# A nanobody against a Bacillales glutaredoxin

The surface this binder covers is made of helices and neighbouring loops on a glutaredoxin from Bacillales. It combines a nonpolar patch of leucine, isoleucine, proline and phenylalanine with several acidic and polar side chains. The binder is a nanobody (VHH) of 112 residues.

Target sequence: MQQVVFYTREKCQLCEDAKQILNLLQDDYLFEVVEKDIESSDEWTEKYGLMIPVIEIDGEIVQYGQIDPFTVSKRLQQKS

Starting binder: EVQLVESGGGLVQAGGSLRLSCVASGITLSKLMVAWYRQPPGNERDWVATILRGVPFYADSVKGRFTVSRDNAKNTLYLQMNSLEPEDTATYYCWDHGAQIWGQGTLVTVSS

Predicted starting complex, target first:
Amino acid sequence: MQQVVFYTREKCQLCEDAKQILNLLQDDYLFEVVEKDIESSDEWTEKYGLMIPVIEIDGEIVQYGQIDPFTVSKRLQQKS
Amino acid sequence: EVQLVESGGGLVQAGGSLRLSCVASGITLSKLMVAWYRQPPGNERDWVATILRGVPFYADSVKGRFTVSRDNAKNTLYLQMNSLEPEDTATYYCWDHGAQIWGQGTLVTVSS
Repeated sequence: MQQVVFYTREKCQLCEDAKQILNLLQDDYLFEVVEKDIESSDEWTEKYGLMIPVIEIDGEIVQYGQIDPFTVSKRLQQKS
Repeated sequence: EVQLVESGGGLVQAGGSLRLSCVASGITLSKLMVAWYRQPPGNERDWVATILRGVPFYADSVKGRFTVSRDNAKNTLYLQMNSLEPEDTATYYCWDHGAQIWGQGTLVTVSS
């Protein structure tokens, strides 16, 4: 099953929007969301703290910060 | 035959409002995803707003100022643009996920 890695944290409005977008896309695309709270890892906080939310598929960042549903869906169509 | 036609663009002063329309013909607008994009002069096409399964999402630059909506009876997607700024100047395009097509665009010019 295709994995969509979602780097996030609490108290992040953009992260809440991105999560809702992913949940709505799961109605039409088969993928698993792997949610990673960056505050649980110093490594992730250092790497992604200024970028969150981050959506990563197959080791590549698809989009970060502001998540556009079209860009995510387009990547899901190409890889699935 | 199958096409999206945007309208409602024009010249407006900063602080003003416009309502854009995108009428679909030959297809029914997608129930999954329909969206507005814009292309500022000399730049790439930027995301503006999307309705995804009936839920609206907006780019940060337009949140609170723009409202996306649809009227299924008229097979039309709308973009209400308030508090317009010169940086909103662009050709605005609608996109339909079902048909995977773009409209031809409508030009919005916001003068200071």

Residues are numbered sequentially along each chain, with no antibody numbering scheme. Every structure and binding outcome here is a computed prediction, untested by experiment.

At the start, the binder's CDR2 loop lies across the target's Ile21, Leu24 and Leu25 and reaches its Asp27 and Asp28. Residues from CDR1, CDR3 and the framework gather around the target's Asp68, Pro69 and Phe70. In each round, one change is made to the best design so far, called the incumbent, and the result is compared with it.

Round 1. A59H replaces the binder's Ala59, a CDR2 residue that only grazes Gln66 in a target loop. This change is predicted to improve affinity for the target greatly. His59 packs against Gln66, and the binder's Trp47 gains a contact with the target's Ile67. The larger, polar ring probably fills space that a methyl group leaves open. His59 is carried forward.

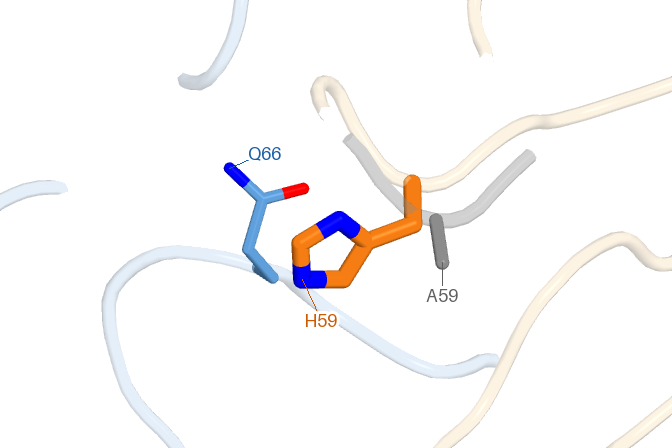
A59H beside the target's Gln66, with the old side chain in gray, the new one in orange and target residues in blue. Only one of the repeated predictions is pictured each time, with dashes for its possible hydrogen bonds; only those that persist from model to model count as bonds in the text.

Round 2. M33D changes the binder's Met33, in CDR1, which rests on the target's Pro69 and Phe70. The variant's predicted binding is weaker than the incumbent's. Asp33 keeps Phe70 but loses Pro69 and sits near the like charge of the target's Asp28, with which the binder's Leu32 loses contact. New contacts from the binder's Ala35 and Thr50 to Phe70 do not compensate. A carboxylate seems ill suited to a nonpolar spot with an acidic neighbour, and Met33 stays.

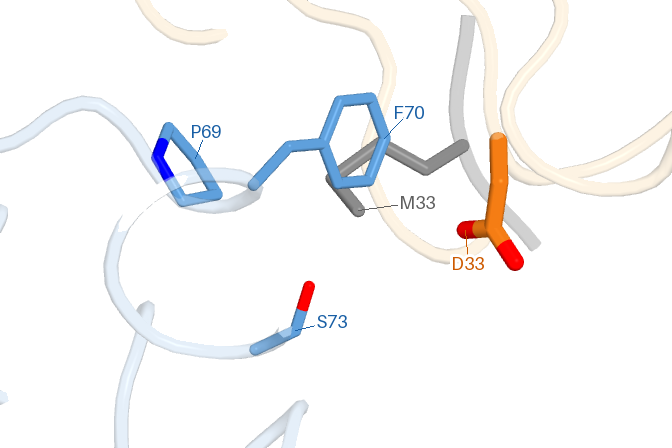
M33D with the target's Pro69, Phe70 and Ser73.

Round 3. R53K alters the binder's Arg53, in CDR2, which lies against the target's Asp27 and forms salt bridges with Asp27 and Asp28. With the incumbent as reference, predicted affinity is maintained. Lys53 makes both salt bridges, while its packing shifts to the target's Leu24. Either positive group apparently serves this acidic pair. With no gain, Arg53 is kept.

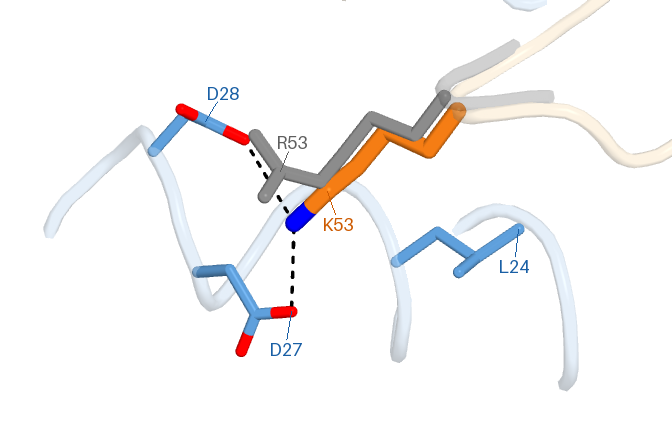
R53K with the target's Leu24, Asp27 and Asp28.

Round 4. L32Y puts an aromatic ring in place of the binder's Leu32, a CDR1 residue touching the target's Asp28. The change weakens predicted affinity. Tyr32 still touches Asp28, and the binder's Arg53 adds a contact with the target's Leu24, so the contacts do not explain the loss. Leu32 remains.

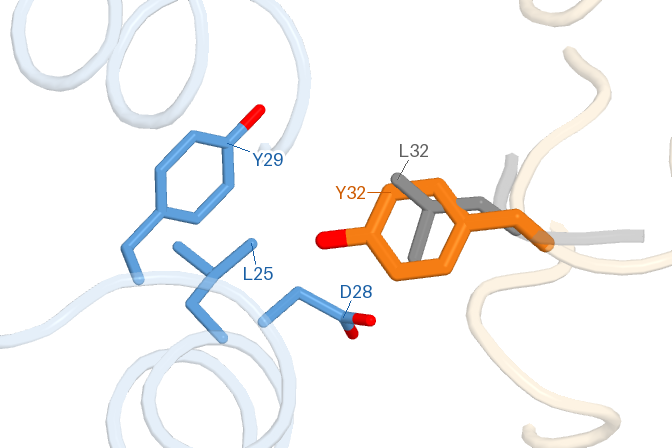
L32Y with the target's Leu25, Asp28 and Tyr29.

Round 5. M33V substitutes valine for the binder's Met33, which covers the target's Pro69 and Phe70. Binding of this variant is expected to be far weaker than that of the incumbent. No reliable bound arrangement emerges, leaving no new contacts to inspect. Valine is nonpolar but short and branched, so, taken with M33D, the result suggests that methionine's flexible reach matters here. Met33 is retained.

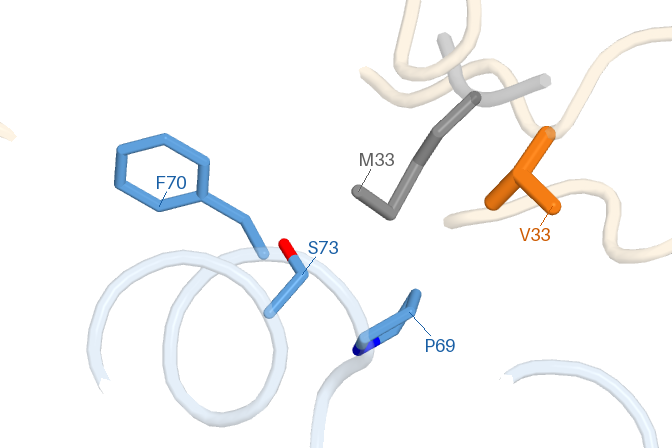
M33V with the target's Pro69, Phe70 and Ser73.

Round 6. W95F changes the binder's Trp95, in CDR3, which lies against the target's Phe70. Relative to the incumbent, computed affinity increases. Phe95 preserves the aromatic contact, and the binder's His97 now reaches Phe70 as well. The smaller ring may let both CDR3 residues settle around this target side chain. Phe95 joins His59 in the incumbent.

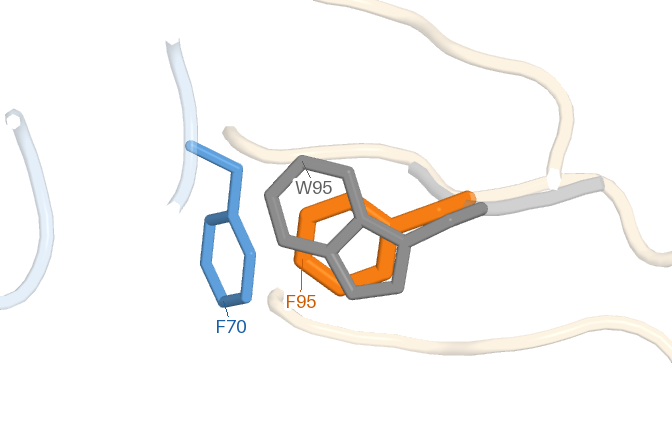
W95F beside the target's Phe70.

Round 7. H59A returns the binder's His59, which packs against the target's Gln66, to alanine. The reversal is predicted to weaken affinity. Ala59 scarcely reaches Gln66, and the neighbouring Asp60 loses a hydrogen bond and its packing with that residue. The binder's Trp47 picks up Gln66 and its His97 bonds to the target's Ser73, but these do not make up the difference. As in round 1, histidine appears to support the fit around this loop, and it stays.

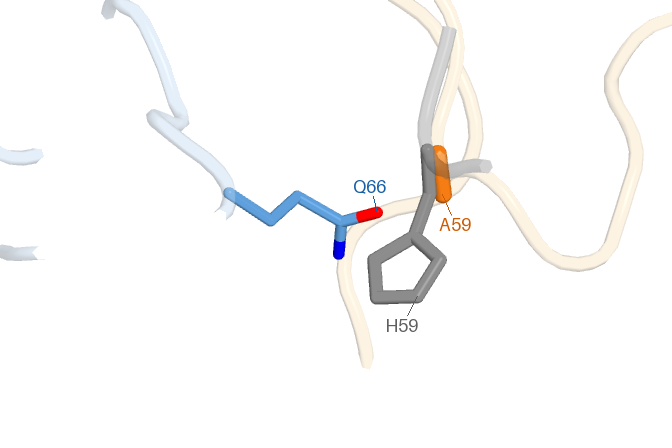
H59A beside the target's Gln66.

Round 8. L32K introduces a positive charge at the binder's Leu32, next to the target's Asp28. The variant's modelled binding is on par with the incumbent's. Lys32 touches Asp28 without forming a salt bridge, and the binder's His97 gains a hydrogen bond to the target's Ser73. Placing opposite charges near each other evidently does not ensure that they pair. Leu32 is kept.

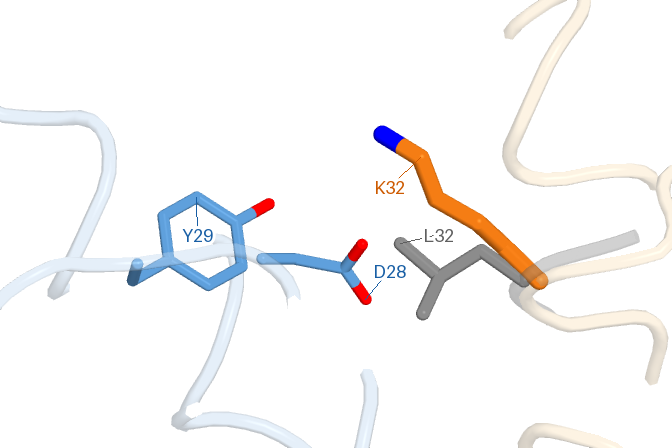
L32K with the target's Asp28 and Tyr29.

Round 9. L32R places arginine at the same binder position, where Leu32 contacts the target's Asp28. Predicted affinity decreases sharply against the incumbent, and the complex cannot be modelled with confidence. Since lysine is tolerated, positive charge alone is an unlikely cause. The broad guanidinium group may be harder to accommodate, though there are no contacts to confirm this. The change is dropped.

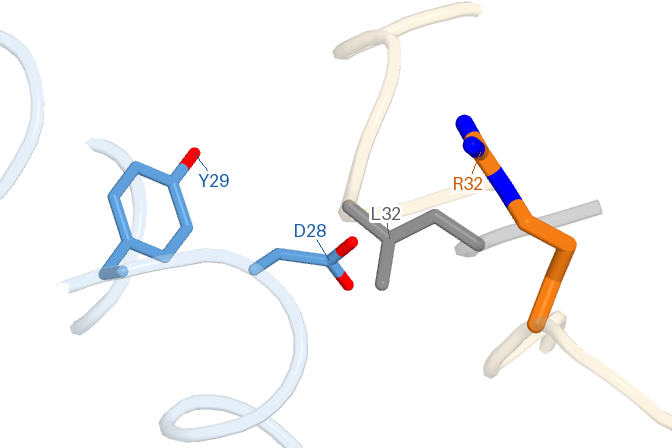
L32R with the target's Asp28 and Tyr29.

Round 10. L32Q exchanges the binder's Leu32, still against the target's Asp28, for a neutral polar residue. This leaves predicted affinity about where it is. Gln32 makes the same contact and adds no hydrogen bond to the target, which suggests that the position does not need a nonpolar side chain. The incumbent is unchanged.

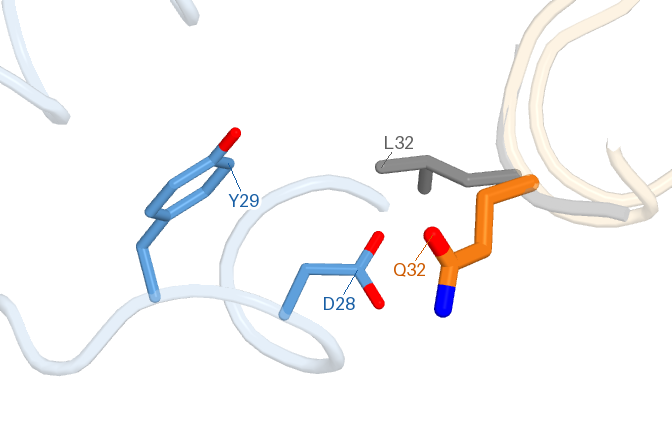
L32Q with the target's Asp28 and Tyr29.

Round 11. L52M changes the binder's Leu52, in CDR2, which nestles among the target's Ile21, Leu24, Leu25 and Pro69. Binding of the variant is computed to be weaker than the incumbent's. Met52 touches the same residues, while the binder's Arg53 loses its packing against the target's Asp27 and the bond from His97 to the target's Ser73 appears again. Branched leucine may fit this nonpolar patch more snugly than flexible methionine, a difference that the identity of the partners would not reveal. Leu52 stays.

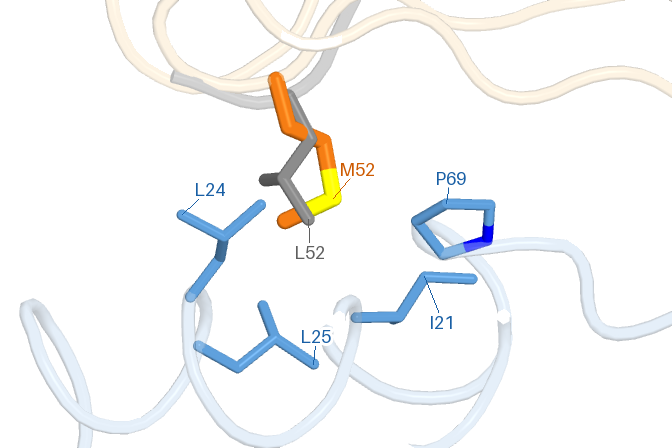
L52M with the target's Ile21, Leu24, Leu25 and Pro69.

Round 12. V55P replaces the binder's Val55, a CDR2 residue resting on the target's Leu24. Compared with the incumbent, expected affinity falls steeply. The variant yields no dependable model of the complex. Proline restricts the backbone and removes an amide hydrogen, so it may distort the loop that also presents the binder's Leu52, Arg53 and Phe57. Val55 is retained.

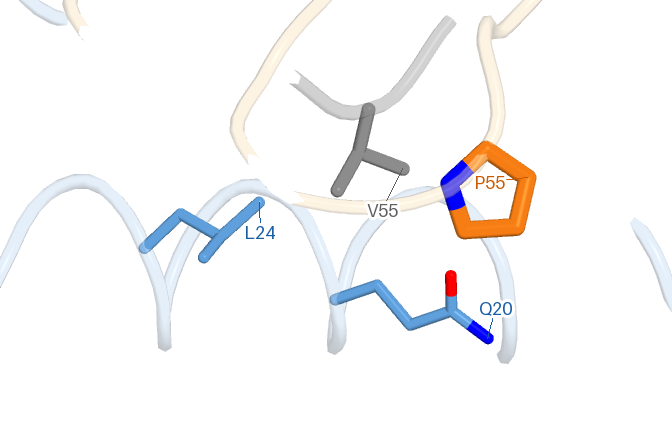
V55P with the target's Gln20 and Leu24.

Round 13. R53K recurs, now in a binder carrying Phe95, where Arg53 touches the target's Leu24 and Asp27 and forms salt bridges with Asp27 and Asp28. The change leaves predicted affinity essentially as it is. Lys53 reproduces all these interactions, which supports the idea that a long, positive side chain is what counts. Arg53 remains.

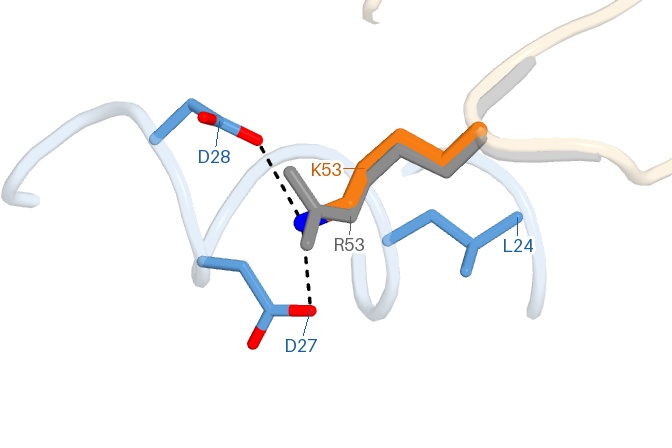
R53K in the Phe95 binder, with the target's Leu24, Asp27 and Asp28.

Round 14. L32F brings a phenyl ring to the binder's position 32, where leucine touches the target's Asp28. The variant's predicted binding is comparable to the incumbent's. Phe32 reaches the target's Leu25 as well as Asp28, and the binder's His97 bonds to the target's Ser73, without a net benefit. Ring size alone therefore seems not to explain the tyrosine result. The hydroxyl could be responsible, although tyrosine is assessed only in an earlier incumbent. Leu32 stays.

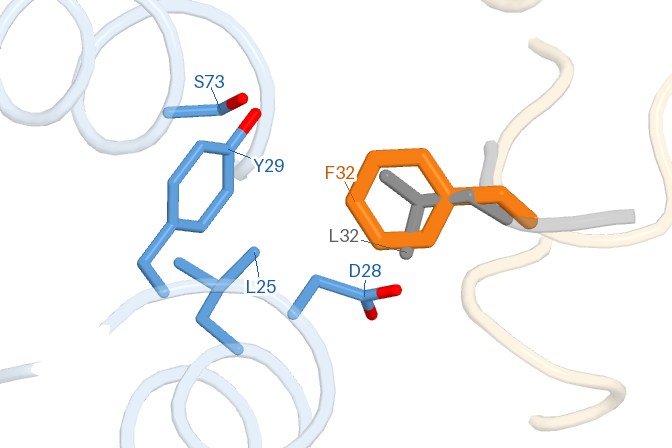
L32F with the target's Leu25, Asp28, Tyr29 and Ser73.

Round 15. H97R changes the binder's His97, in CDR3, which in the incumbent lies against the target's Phe70. With that design as reference, predicted affinity increases. Arg97 keeps the Phe70 contact and hydrogen bonds to the target's Ser73. Histidine makes a bond to Ser73 in several variants that bring no improvement, so its mere presence is not enough. The longer arginine may achieve better geometry while still lying along the ring. Arg97 is carried forward.

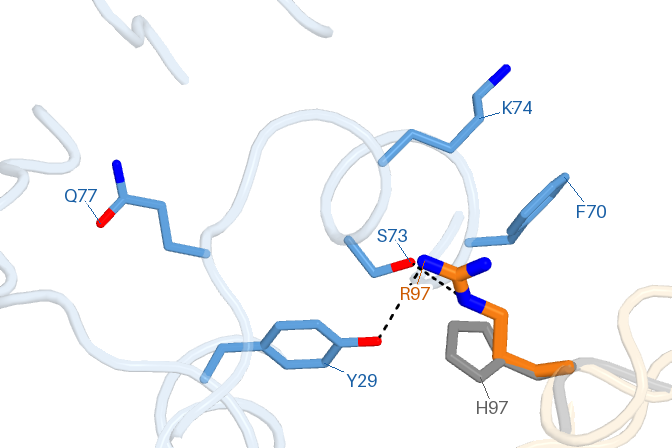
H97R with the target's Tyr29, Phe70, Ser73, Lys74 and Gln77.

Round 16. R53Y replaces the binder's Arg53, whose interaction in the new incumbent is a salt bridge with the target's Asp28. This change is predicted to weaken affinity greatly. Tyr53 touches the target's Leu24 and Asp28 and hydrogen bonds to the latter. Elsewhere, the binder's Leu32 loses Asp28, and its Asp60 loses packing and a hydrogen bond with the target's Gln66. A neutral hydrogen bond seems a poor substitute for the charge pair, and the change is discarded.

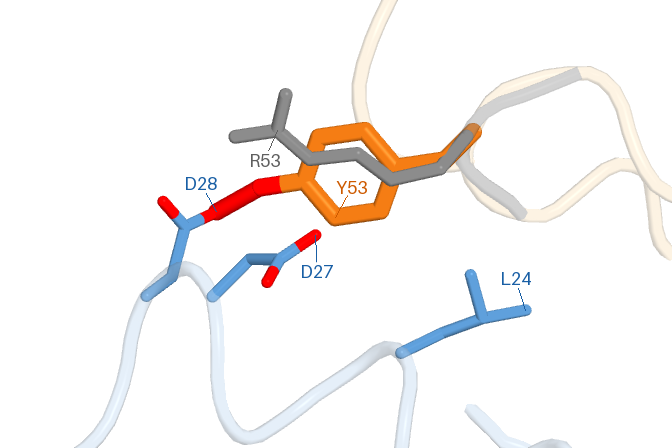
R53Y with the target's Leu24, Asp27 and Asp28.

Round 17. R53S puts a small polar residue in place of the binder's Arg53, the salt bridge partner of the target's Asp28. Modelled binding of this variant is far weaker than the incumbent's. Ser53 only brushes the target's Leu24, and the salt bridge is gone. Serine probably lacks both the reach and the charge that this site favors, so Arg53 stays.

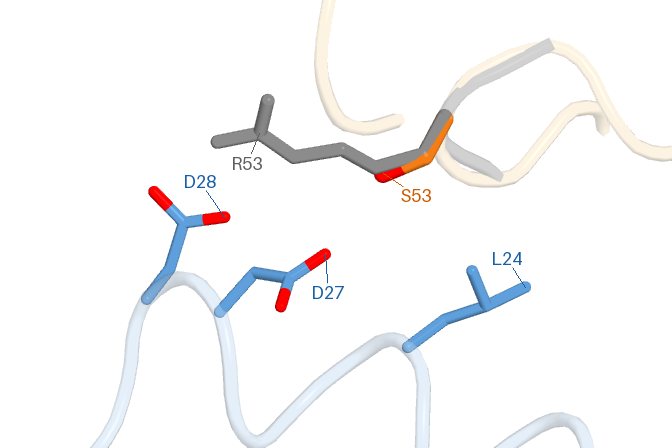
R53S with the target's Leu24, Asp27 and Asp28.

Round 18. R53E reverses the charge of the binder's Arg53, which pairs with the target's Asp28. Computed affinity decreases relative to the incumbent. Glu53 packs against the target's Leu24 and Asp27 but brings its negative charge close to Asp27 and Asp28, and the binder's Arg97 loses its bond to the target's Ser73. The missing salt bridge is the likely common cause in these three substitutions. The contacts do not clearly explain why glutamate costs less than tyrosine or serine. Arg53 is kept.

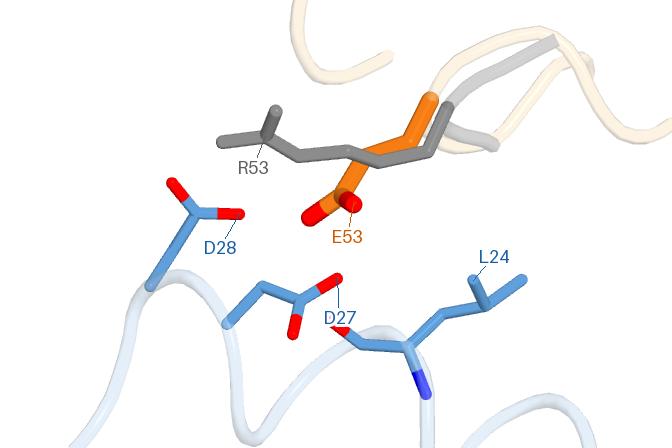
R53E with the target's Leu24, Asp27 and Asp28.

The best design overall is A59H/W95F/H97R. It is predicted to bind far better than the starting nanobody, and its interface is modelled with confidence.

Final binder: EVQLVESGGGLVQAGGSLRLSCVASGITLSKLMVAWYRQPPGNERDWVATILRGVPFYHDSVKGRFTVSRDNAKNTLYLQMNSLEPEDTATYYCFDRGAQIWGQGTLVTVSS

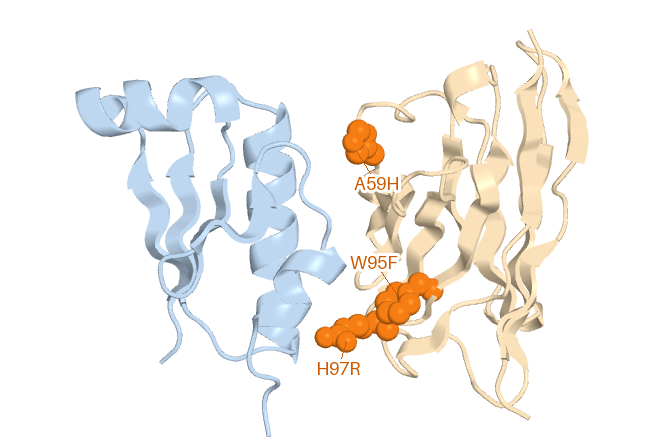
The whole final complex, with the target in pale blue, the binder in pale orange and the side chains that differ from the start as orange spheres.

The predictions favor a binder that covers this target's nonpolar patch with closely fitting side chains. Leucine at binder position 52 suits the target's Ile21, Leu24, Leu25 and Pro69, with Val55 and Phe57 alongside, and methionine at 33 spans the target's Pro69 and Phe70. Around Phe70, phenylalanine is preferred to tryptophan at binder position 95, and arginine, which also bonds to the target's Ser73, is preferred to histidine at 97.

On the polar parts of the site, the predictions favor histidine at binder position 59 against the target's Gln66, and a long, positive side chain at 53, arginine or lysine, to pair with the target's Asp28. The binder's framework also makes contacts that no round tests directly: Tyr37 bonds to the target's Asp68, Trp47 covers its Ile67 to Pro69, Asp60 bonds to its Gln66, and Lys63 pairs with its Asp17.

Binder position 32 accepts leucine, lysine, glutamine or phenylalanine about equally, but the predictions disfavor tyrosine and especially arginine there. They also argue against aspartate or valine at 33, methionine at 52, proline at 55, alanine at 59, and loss of the positive charge at 53.